A phenylalanine near the end of the C-terminal helix offers a broad aromatic surface at the edge of this binding site. The target is a cyclic nucleotide-binding domain-containing protein from unclassified Elusimicrobiota, and the binder is a nanobody. All complexes described here are computed models, and the binding outcomes are predicted from them rather than measured.

Target sequence: MAIKPTLKNLFFDKEFEEKVKFLQNIPIFEGLNKGALGKITGIIYSKKYAADEIIFEEGKVGKALFIVSSGEVAIHKATGENDSKILAKLGPGSFFGEMALLEELPRSATAKTTQETTLFLIYKVKFDWFMERDPRVGLKVIFNLAKVLSARLRETSEFFAKTL

Starting nanobody: QVQLVESGGGSVQPGESLRLSCQASGRDSGFNIMAWYRQAPGKQRELVARISRSGTTKYGDSAWGRFTISRDNTRNTVYLQMTSLNVEDTAVYYCNGRQPLRDMPWLIDEYWGRGTQVTVSS

Here is the predicted structure of the unmutated complex.
Amino acid sequence: MAIKPTLKNLFFDKEFEEKVKFLQNIPIFEGLNKGALGKITGIIYSKKYAADEIIFEEGKVGKALFIVSSGEVAIHKATGENDSKILAKLGPGSFFGEMALLEELPRSATAKTTQETTLFLIYKVKFDWFMERDPRVGLKVIFNLAKVLSARLRETSEFFAKTL
Amino acid sequence: QVQLVESGGGSVQPGESLRLSCQASGRDSGFNIMAWYRQAPGKQRELVARISRSGTTKYGDSAWGRFTISRDNTRNTVYLQMTSLNVEDTAVYYCNGRQPLRDMPWLIDEYWGRGTQVTVSS
């Protein structure tokens, strides 16, 4: 009887459902139904990182958006030779580096894990390909990204108002 | 890399004036907001004045009417003109600069100078 393929199918179905449930709660995928999210999983790469592993370095051109599936990422800004400060720590459900989907600019900070971490990645090349193949789902994702950028700009403006 | 260097501190008598300067240097040293803070012995650090890149200012209660903040964006320098100084103005004065990260603008980059001593005594 098909023992291995049956167990693999059940495992893939469960893993797929868990991934879709997780993605539903990410703001850039807000309002996407399960069918649309299923298509999005087709351009997502999953990568495991050890503790204290560099994800990307300050000054390098960004190529991907990152979503924290598990673990923790710290954003570091260089302050001197061999010195840095931590600007944020990002846990599961957070995403960062999203501007790489829109712009080809150098990273302003270094992203580094603080513990064993699993990230979901969307590369710009894959995102652009997806936008051409499924422009209806792509439009929803882009609109959601615009809303996120708007909210983040508002948070920055409010931060300056509060800390003055 | 980025450095804030204060100058112009010193000892003066009550009623006299001082002008503090802070020069920002290094890559990306054109801060959106520059500010002066001070910390007197036994007291918490407090805002003296802040100024945006466009020239919008805000003053702390202790500075209002006596101190003037200004900045020169071409030299990346912020100034604090202090007049009618009194003993309560004795403190270490710190320069501060803030700006968002370019590609993660919801994160704020912030730097402090080492401070300059102002002493007002007869």

Numbering is sequential along each chain and follows no antibody scheme. The phenylalanine, target Phe160, initially meets binder Asn32 and Ile33 from CDR1 and Pro100 and Ile108 from CDR3. CDR3 also reaches the target's strands around Ile75 and Leu87 and its loop around Ser108. Each mutant is made from the best design so far and compared with it.

## Mutant 1: L107T

L107T, in CDR3, is predicted to be harmful. The original leucine rests against target Ile75 and Ala88, whereas the mutant cannot be placed reliably on the target. A shorter, more polar threonine probably covers this nonpolar patch poorly.

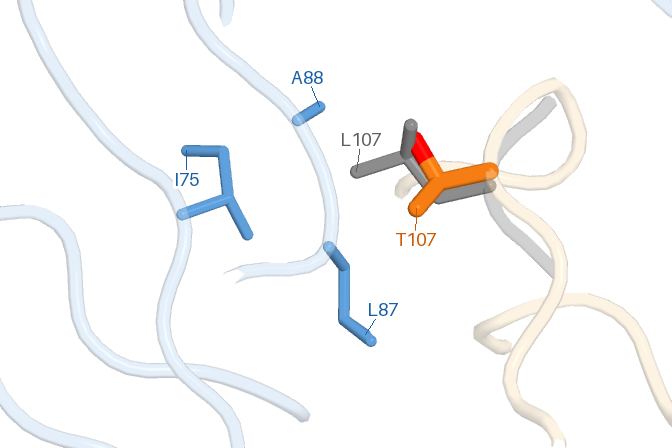
L107T near target Ile75, Leu87 and Ala88, with the old side chain gray, the new one orange and target residues blue. Throughout, dashed lines are the polar contacts of just the one model drawn; the discussion ignores those that don't recur across predictions.

## Mutant 2: D109Q

Predicted binding is essentially unchanged by D109Q in CDR3, and the mutation is not kept. Glutamine trades the aspartate's salt bridge with target Lys85 for a hydrogen bond to target Lys77, and binder Glu110 loses its backbone hydrogen bond to Lys85. The charge pair therefore seems replaceable.

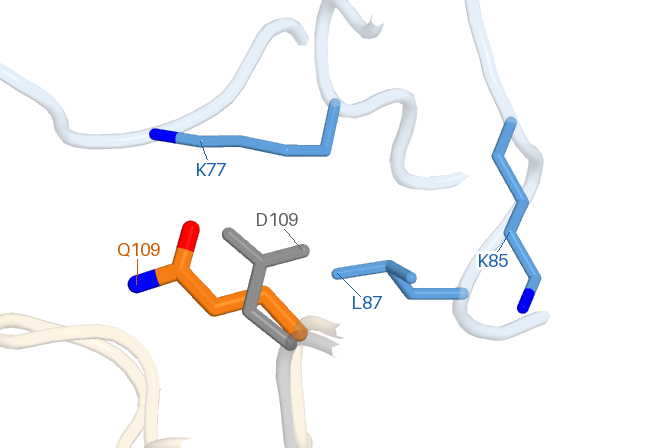
D109Q beside target Lys77, Lys85 and Leu87.

## Mutant 3: R98A, L101Y, W106E, D109Y

The calculation strongly disfavors R98A, L101Y, W106E and D109Y together. Beforehand, binder Leu101 touches target Lys77, Leu87 and Ser108, and binder Trp106 lies against target Leu90 and Arg152. No dependable complex emerges afterward. Crowding by tyrosine or loss of the tryptophan ring could be responsible, but the effects cannot be separated.

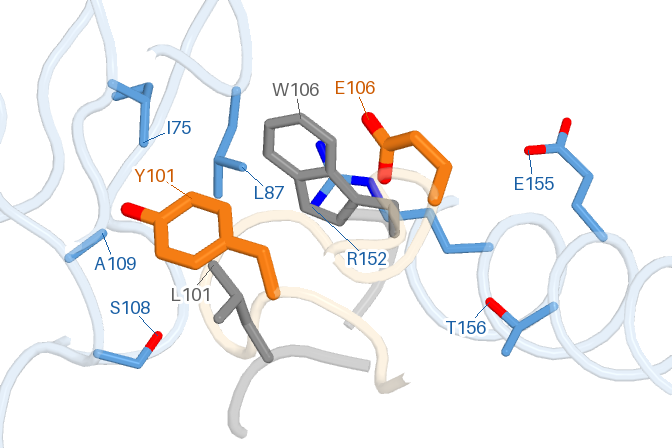
L101Y and W106E with target Leu87, Ser108 and Arg152.

## Mutant 4: D103G, P105S, L107R, Y111E

Combining D103G, P105S, L107R and Y111E greatly reduces predicted binding and leaves the binding geometry uncertain. Glycine removes the aspartate side chain that hydrogen-bonds to target Ser108, while arginine brings charge to the position facing target Ile75 and Ala88. Either is a plausible liability.

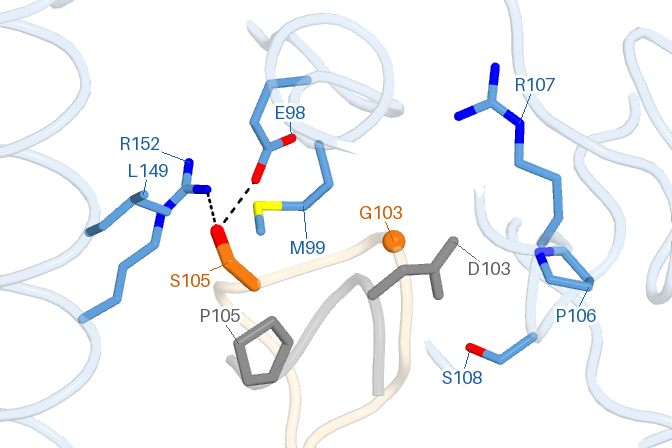
D103G and P105S near target Arg107, Ser108, Leu149 and Arg152.

## Mutant 5: P105L

P105L comes out behind in the prediction. This CDR3 proline hydrogen-bonds through its backbone to target Thr156, and the leucine version has no trustworthy placement. Leucine may give up proline's restraint on the loop without adding enough packing in return.

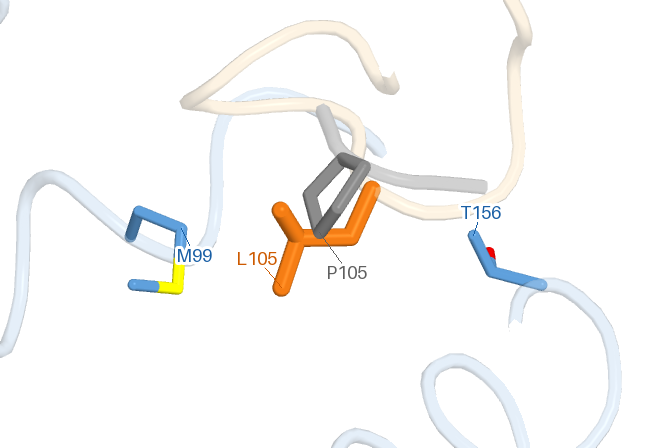
P105L beside target Met99 and Thr156.

## Mutant 6: L101S

With L101S, predicted binding is reduced. The leucine sits among target Lys77, Leu87 and Ser108, and the model finds no convincing arrangement without it. Serine is probably too small and polar to pack against Leu87 and the hydrocarbon portion of Lys77.

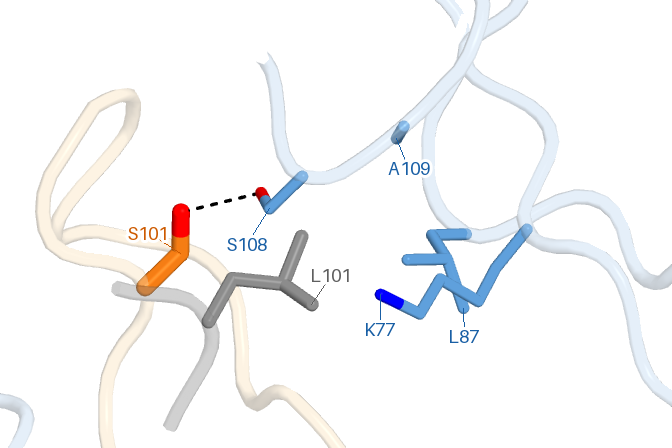
L101S among target Lys77, Leu87, Ser108 and Ala109.

## Mutant 7: R98G, P100V, D103E, D109Y

The mutant carrying R98G, P100V, D103E and D109Y falls far behind in the prediction, with no well-defined bound position. Binder Pro100 originally contacts target Thr156 and Phe160, and binder Asp103 bonds to target Ser108. Glutamate keeps the charge but may overreach those hydrogen bonds, while the accompanying mutations could reshape CDR3.

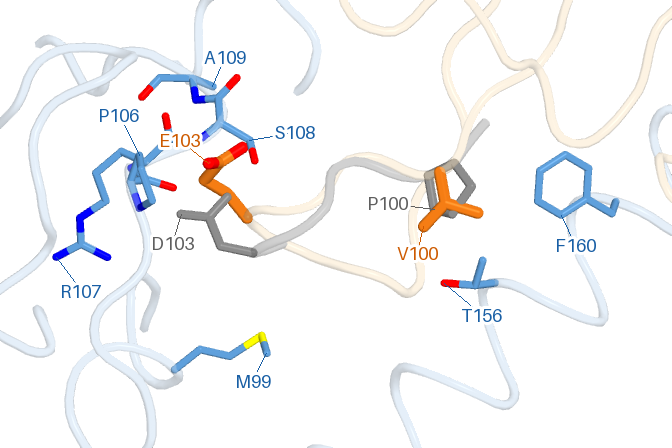
D103E and P100V laid onto the earlier design's pose, near target Ser108, Thr156 and Phe160.

## Mutant 8: L101M, I108P, Y111F

Together, L101M, I108P and Y111F are predicted to be harmless, but they bring no clear gain and are not retained. Binder Met101 keeps the leucine's partners and adds target Ala109, while binder Pro108 still meets target Phe159 and Phe160. A salt bridge appears between binder Arg102 and target Glu103 as the one to target Lys85 disappears, so gains and losses may cancel.

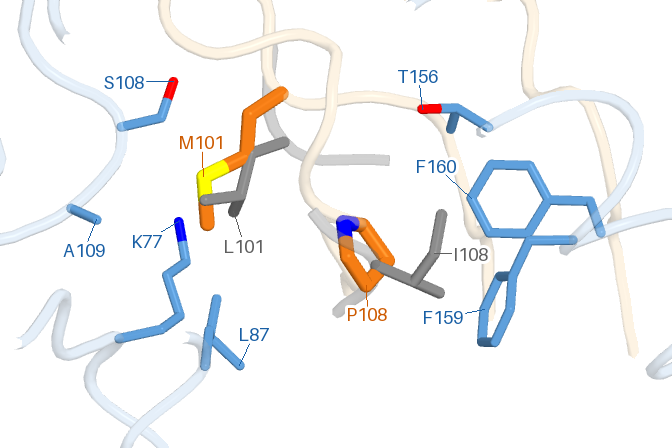
L101M and I108P with target Leu87, Ala109, Phe159 and Phe160.

## Mutant 9: R98K, D103W, L107G, Y111F

R98K, D103W, L107G and Y111F are jointly predicted to be very harmful. Tryptophan is unlikely to reproduce the compact aspartate's bonds to target Ser108, and glycine has no side chain to cover target Ile75 and Ala88. Both explanations rest on the old contacts, because the new complex is too uncertain to interpret.

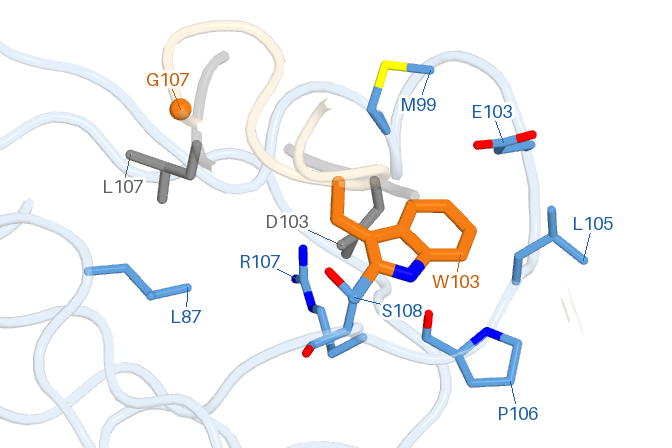
D103W and L107G near target Leu87, Met99, Arg107 and Ser108.

## Mutant 10: L101V, I108V, D109G, E110I

Predicted binding drops sharply with L101V, I108V, D109G and E110I, and no reliable placement is found. The valines shorten side chains that reach target Leu87 on one side and Phe159 and Phe160 on the other. Glycine removes the charged partner of target Lys85 and may loosen the loop, so several modest losses could be accumulating.

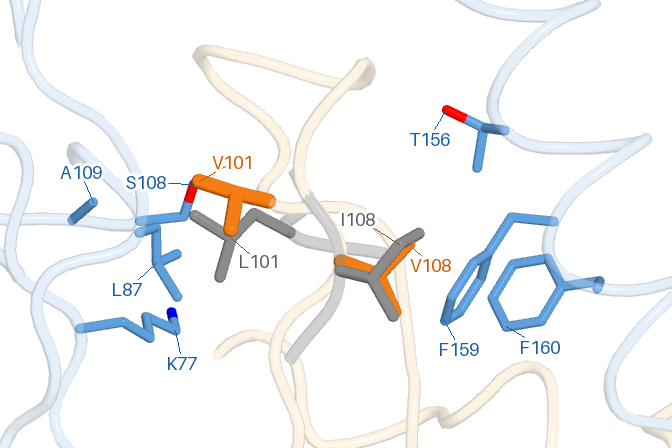
L101V and I108V with target Lys77, Leu87, Phe159 and Phe160.

## Mutant 11: N32I

N32I, in CDR1, comes out about level in the prediction, leaving the starting nanobody as the best design so far. Both asparagine and isoleucine lean on target Phe160. Greater hydrophobicity alone apparently adds little at this position.

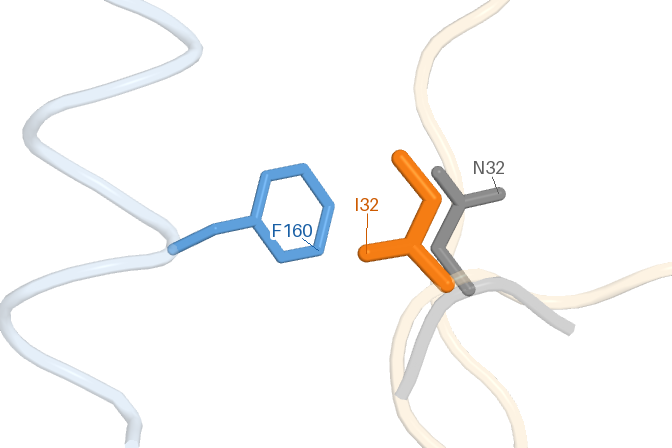
N32I beside target Phe160.

## Mutant 12: N32W, L101I, P105F, L107I

The set N32W, L101I, P105F and L107I is favored by the calculation and becomes the best design so far. Binder Phe105 preserves the backbone bond to target Thr156 and adds packing against Leu149, Arg152 and Leu153 on the target helix. Binder Ile107 adds target Leu87 to its contacts, while binder Trp32 and Ile101 keep their predecessors' partners. The phenyl ring may fill the helical surface better than leucine could in mutant 5, although no single mutation can be credited here.

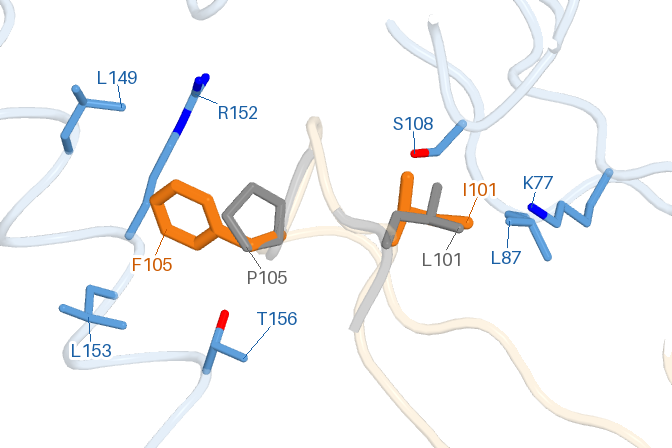
L101I and P105F with target Leu87, Leu149, Arg152 and Leu153.

## Mutant 13: I101S

I101S is strongly disfavored by the calculation. Isoleucine fits against target Lys77, Leu87 and Ser108, and serine again leaves the complex poorly defined. A loss in two different backgrounds suggests that this position needs nonpolar bulk.

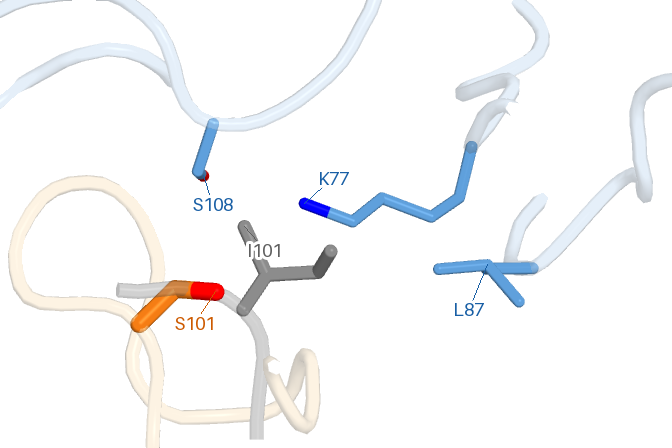
I101S among target Lys77, Leu87 and Ser108.

## Mutant 14: I33L, M34W, K58N

Introducing I33L, M34W and K58N improves predicted binding, and all three are carried forward. Binder Leu33 reaches target Thr163 as well as Phe160. In CDR2, Lys58 only grazes target Leu164, whereas asparagine packs against it and hydrogen-bonds to its backbone. A closer hold on the target's C-terminal end may explain the gain. Neither residue at binder position 34 makes a persistent target contact.

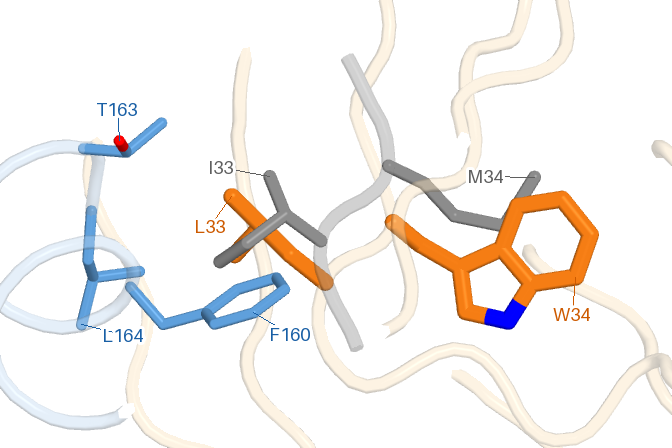
I33L and M34W with target Phe160, Thr163 and Leu164.

## Mutant 15: D28E, I51L, D103P, I107A

D28E, I51L, D103P and I107A together come out far behind in the prediction and yield no credible complex. The first two alter residues at the fringe of the interface. Likelier causes are proline, which removes the carboxylate that bonds to target Ser108, and alanine, which seems too short to span target Ile75, Leu87 and Ala88.

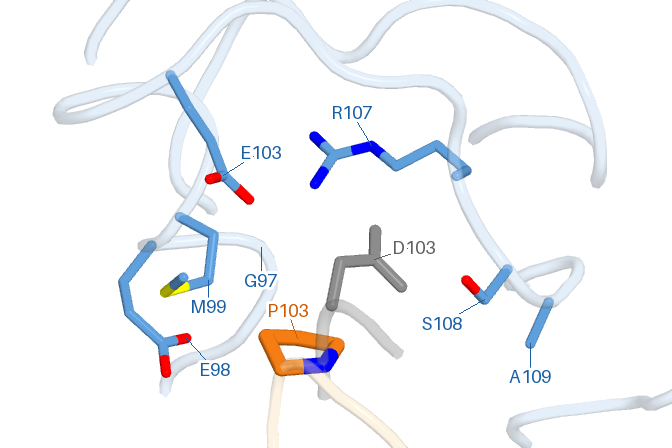
D103P laid onto the earlier design's pose, near target Met99, Arg107 and Ser108.

## Mutant 16: R98L

R98L, at the base of CDR3, is predicted to be very helpful and joins the best design so far. Arginine and leucine both contact target Phe160, so the contacts alone do not explain the size of the gain. Leucine may suit the aromatic surface while avoiding the cost of partly burying a charge.

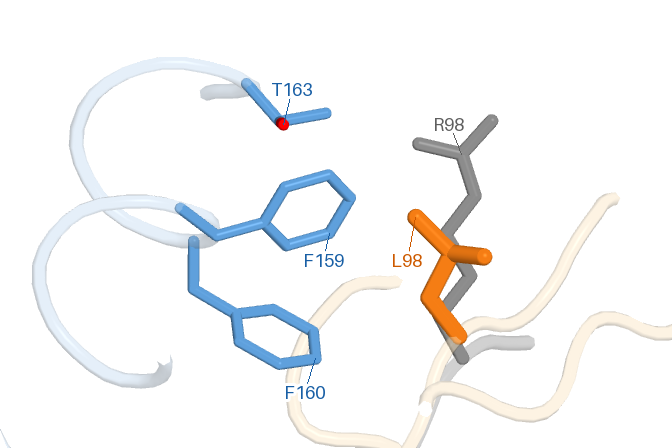
R98L near target Phe159, Phe160 and Thr163.

## Mutant 17: F105D

F105D reduces predicted binding by a large margin. The backbone bond to target Thr156 survives, but packing against target Leu149, Arg152 and Leu153 is lost, and aspartate forms no salt bridge with that arginine. Binder Ile101 also loses touch with target Ser108. This single mutation supports the inference that the helix is better matched by a ring than by a negative charge.

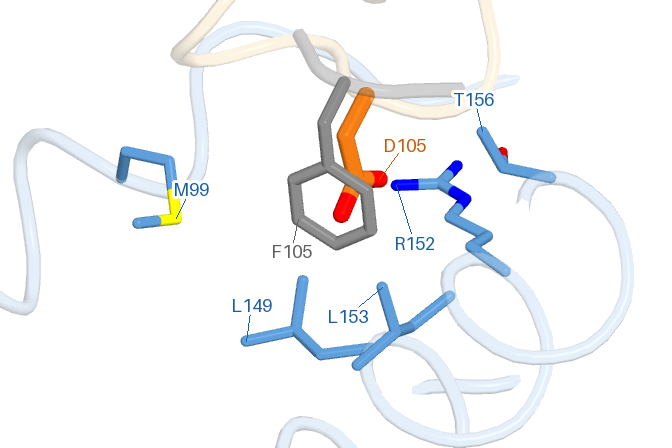
F105D beside target Leu149, Arg152, Leu153 and Thr156.

## Mutant 18: L33I, N58K, Q99R, I101L

The calculation disfavors the combination of L33I, N58K, Q99R and I101L. Binder Ile33 keeps the same partners, but Lys58 lacks the hydrogen bond to target Leu164, and binder Leu101 exchanges target Lys77 for Ala109. Replacing the peripheral glutamine with arginine puts a positive charge near target Lys77. Repulsion and the missing bond may both contribute.

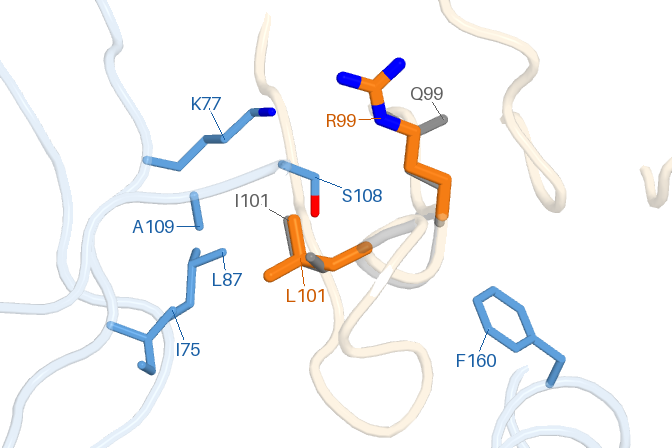
I101L and Q99R with target Lys77, Leu87, Ser108 and Ala109.

## The resulting design and the target's preferences

The best design overall is mutant 16, which is predicted to bind far better than the starting nanobody and has a confidently modeled interface. It carries N32W, I33L, M34W, K58N, R98L, L101I, P105F and L107I.

Final nanobody: QVQLVESGGGSVQPGESLRLSCQASGRDSGFWLWAWYRQAPGKQRELVARISRSGTTNYGDSAWGRFTISRDNTRNTVYLQMTSLNVEDTAVYYCNGLQPIRDMFWIIDEYWGRGTQVTVSS

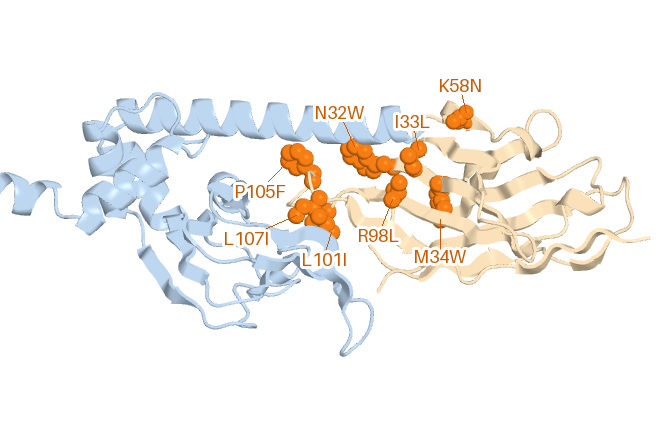
The whole final complex, with the target pale blue, the binder pale orange and side chains that differ from the start as orange spheres.

The predictions favor a largely nonpolar CDR3 that bridges the target's helix and strands. Single mutations give the clearest support to leucine at binder position 98 against target Phe160, and to phenylalanine at 105 against target Leu149, Arg152 and Leu153. On the strand side, leucine or isoleucine suits binder positions 101 and 107, covering target Ile75, Lys77, Leu87 and Ala88. Binder Trp32, Leu33, Pro100 and Ile108 complete the packing around target Phe160.

The favored design also has short polar side chains where hydrogen bonds are available, pairing binder Asp103 with target Ser108 and binder Asn58 with the backbone of target Leu164. Neither position is tested alone. The salt bridge from binder Asp109 to target Lys85 appears optional.

The predictions argue against small polar residues at binder positions 101 and 107, and against aspartate or leucine at 105. With less certainty, because the evidence comes from combined mutations, they also discourage replacing binder Asp103 or placing a positive charge beside target Lys77.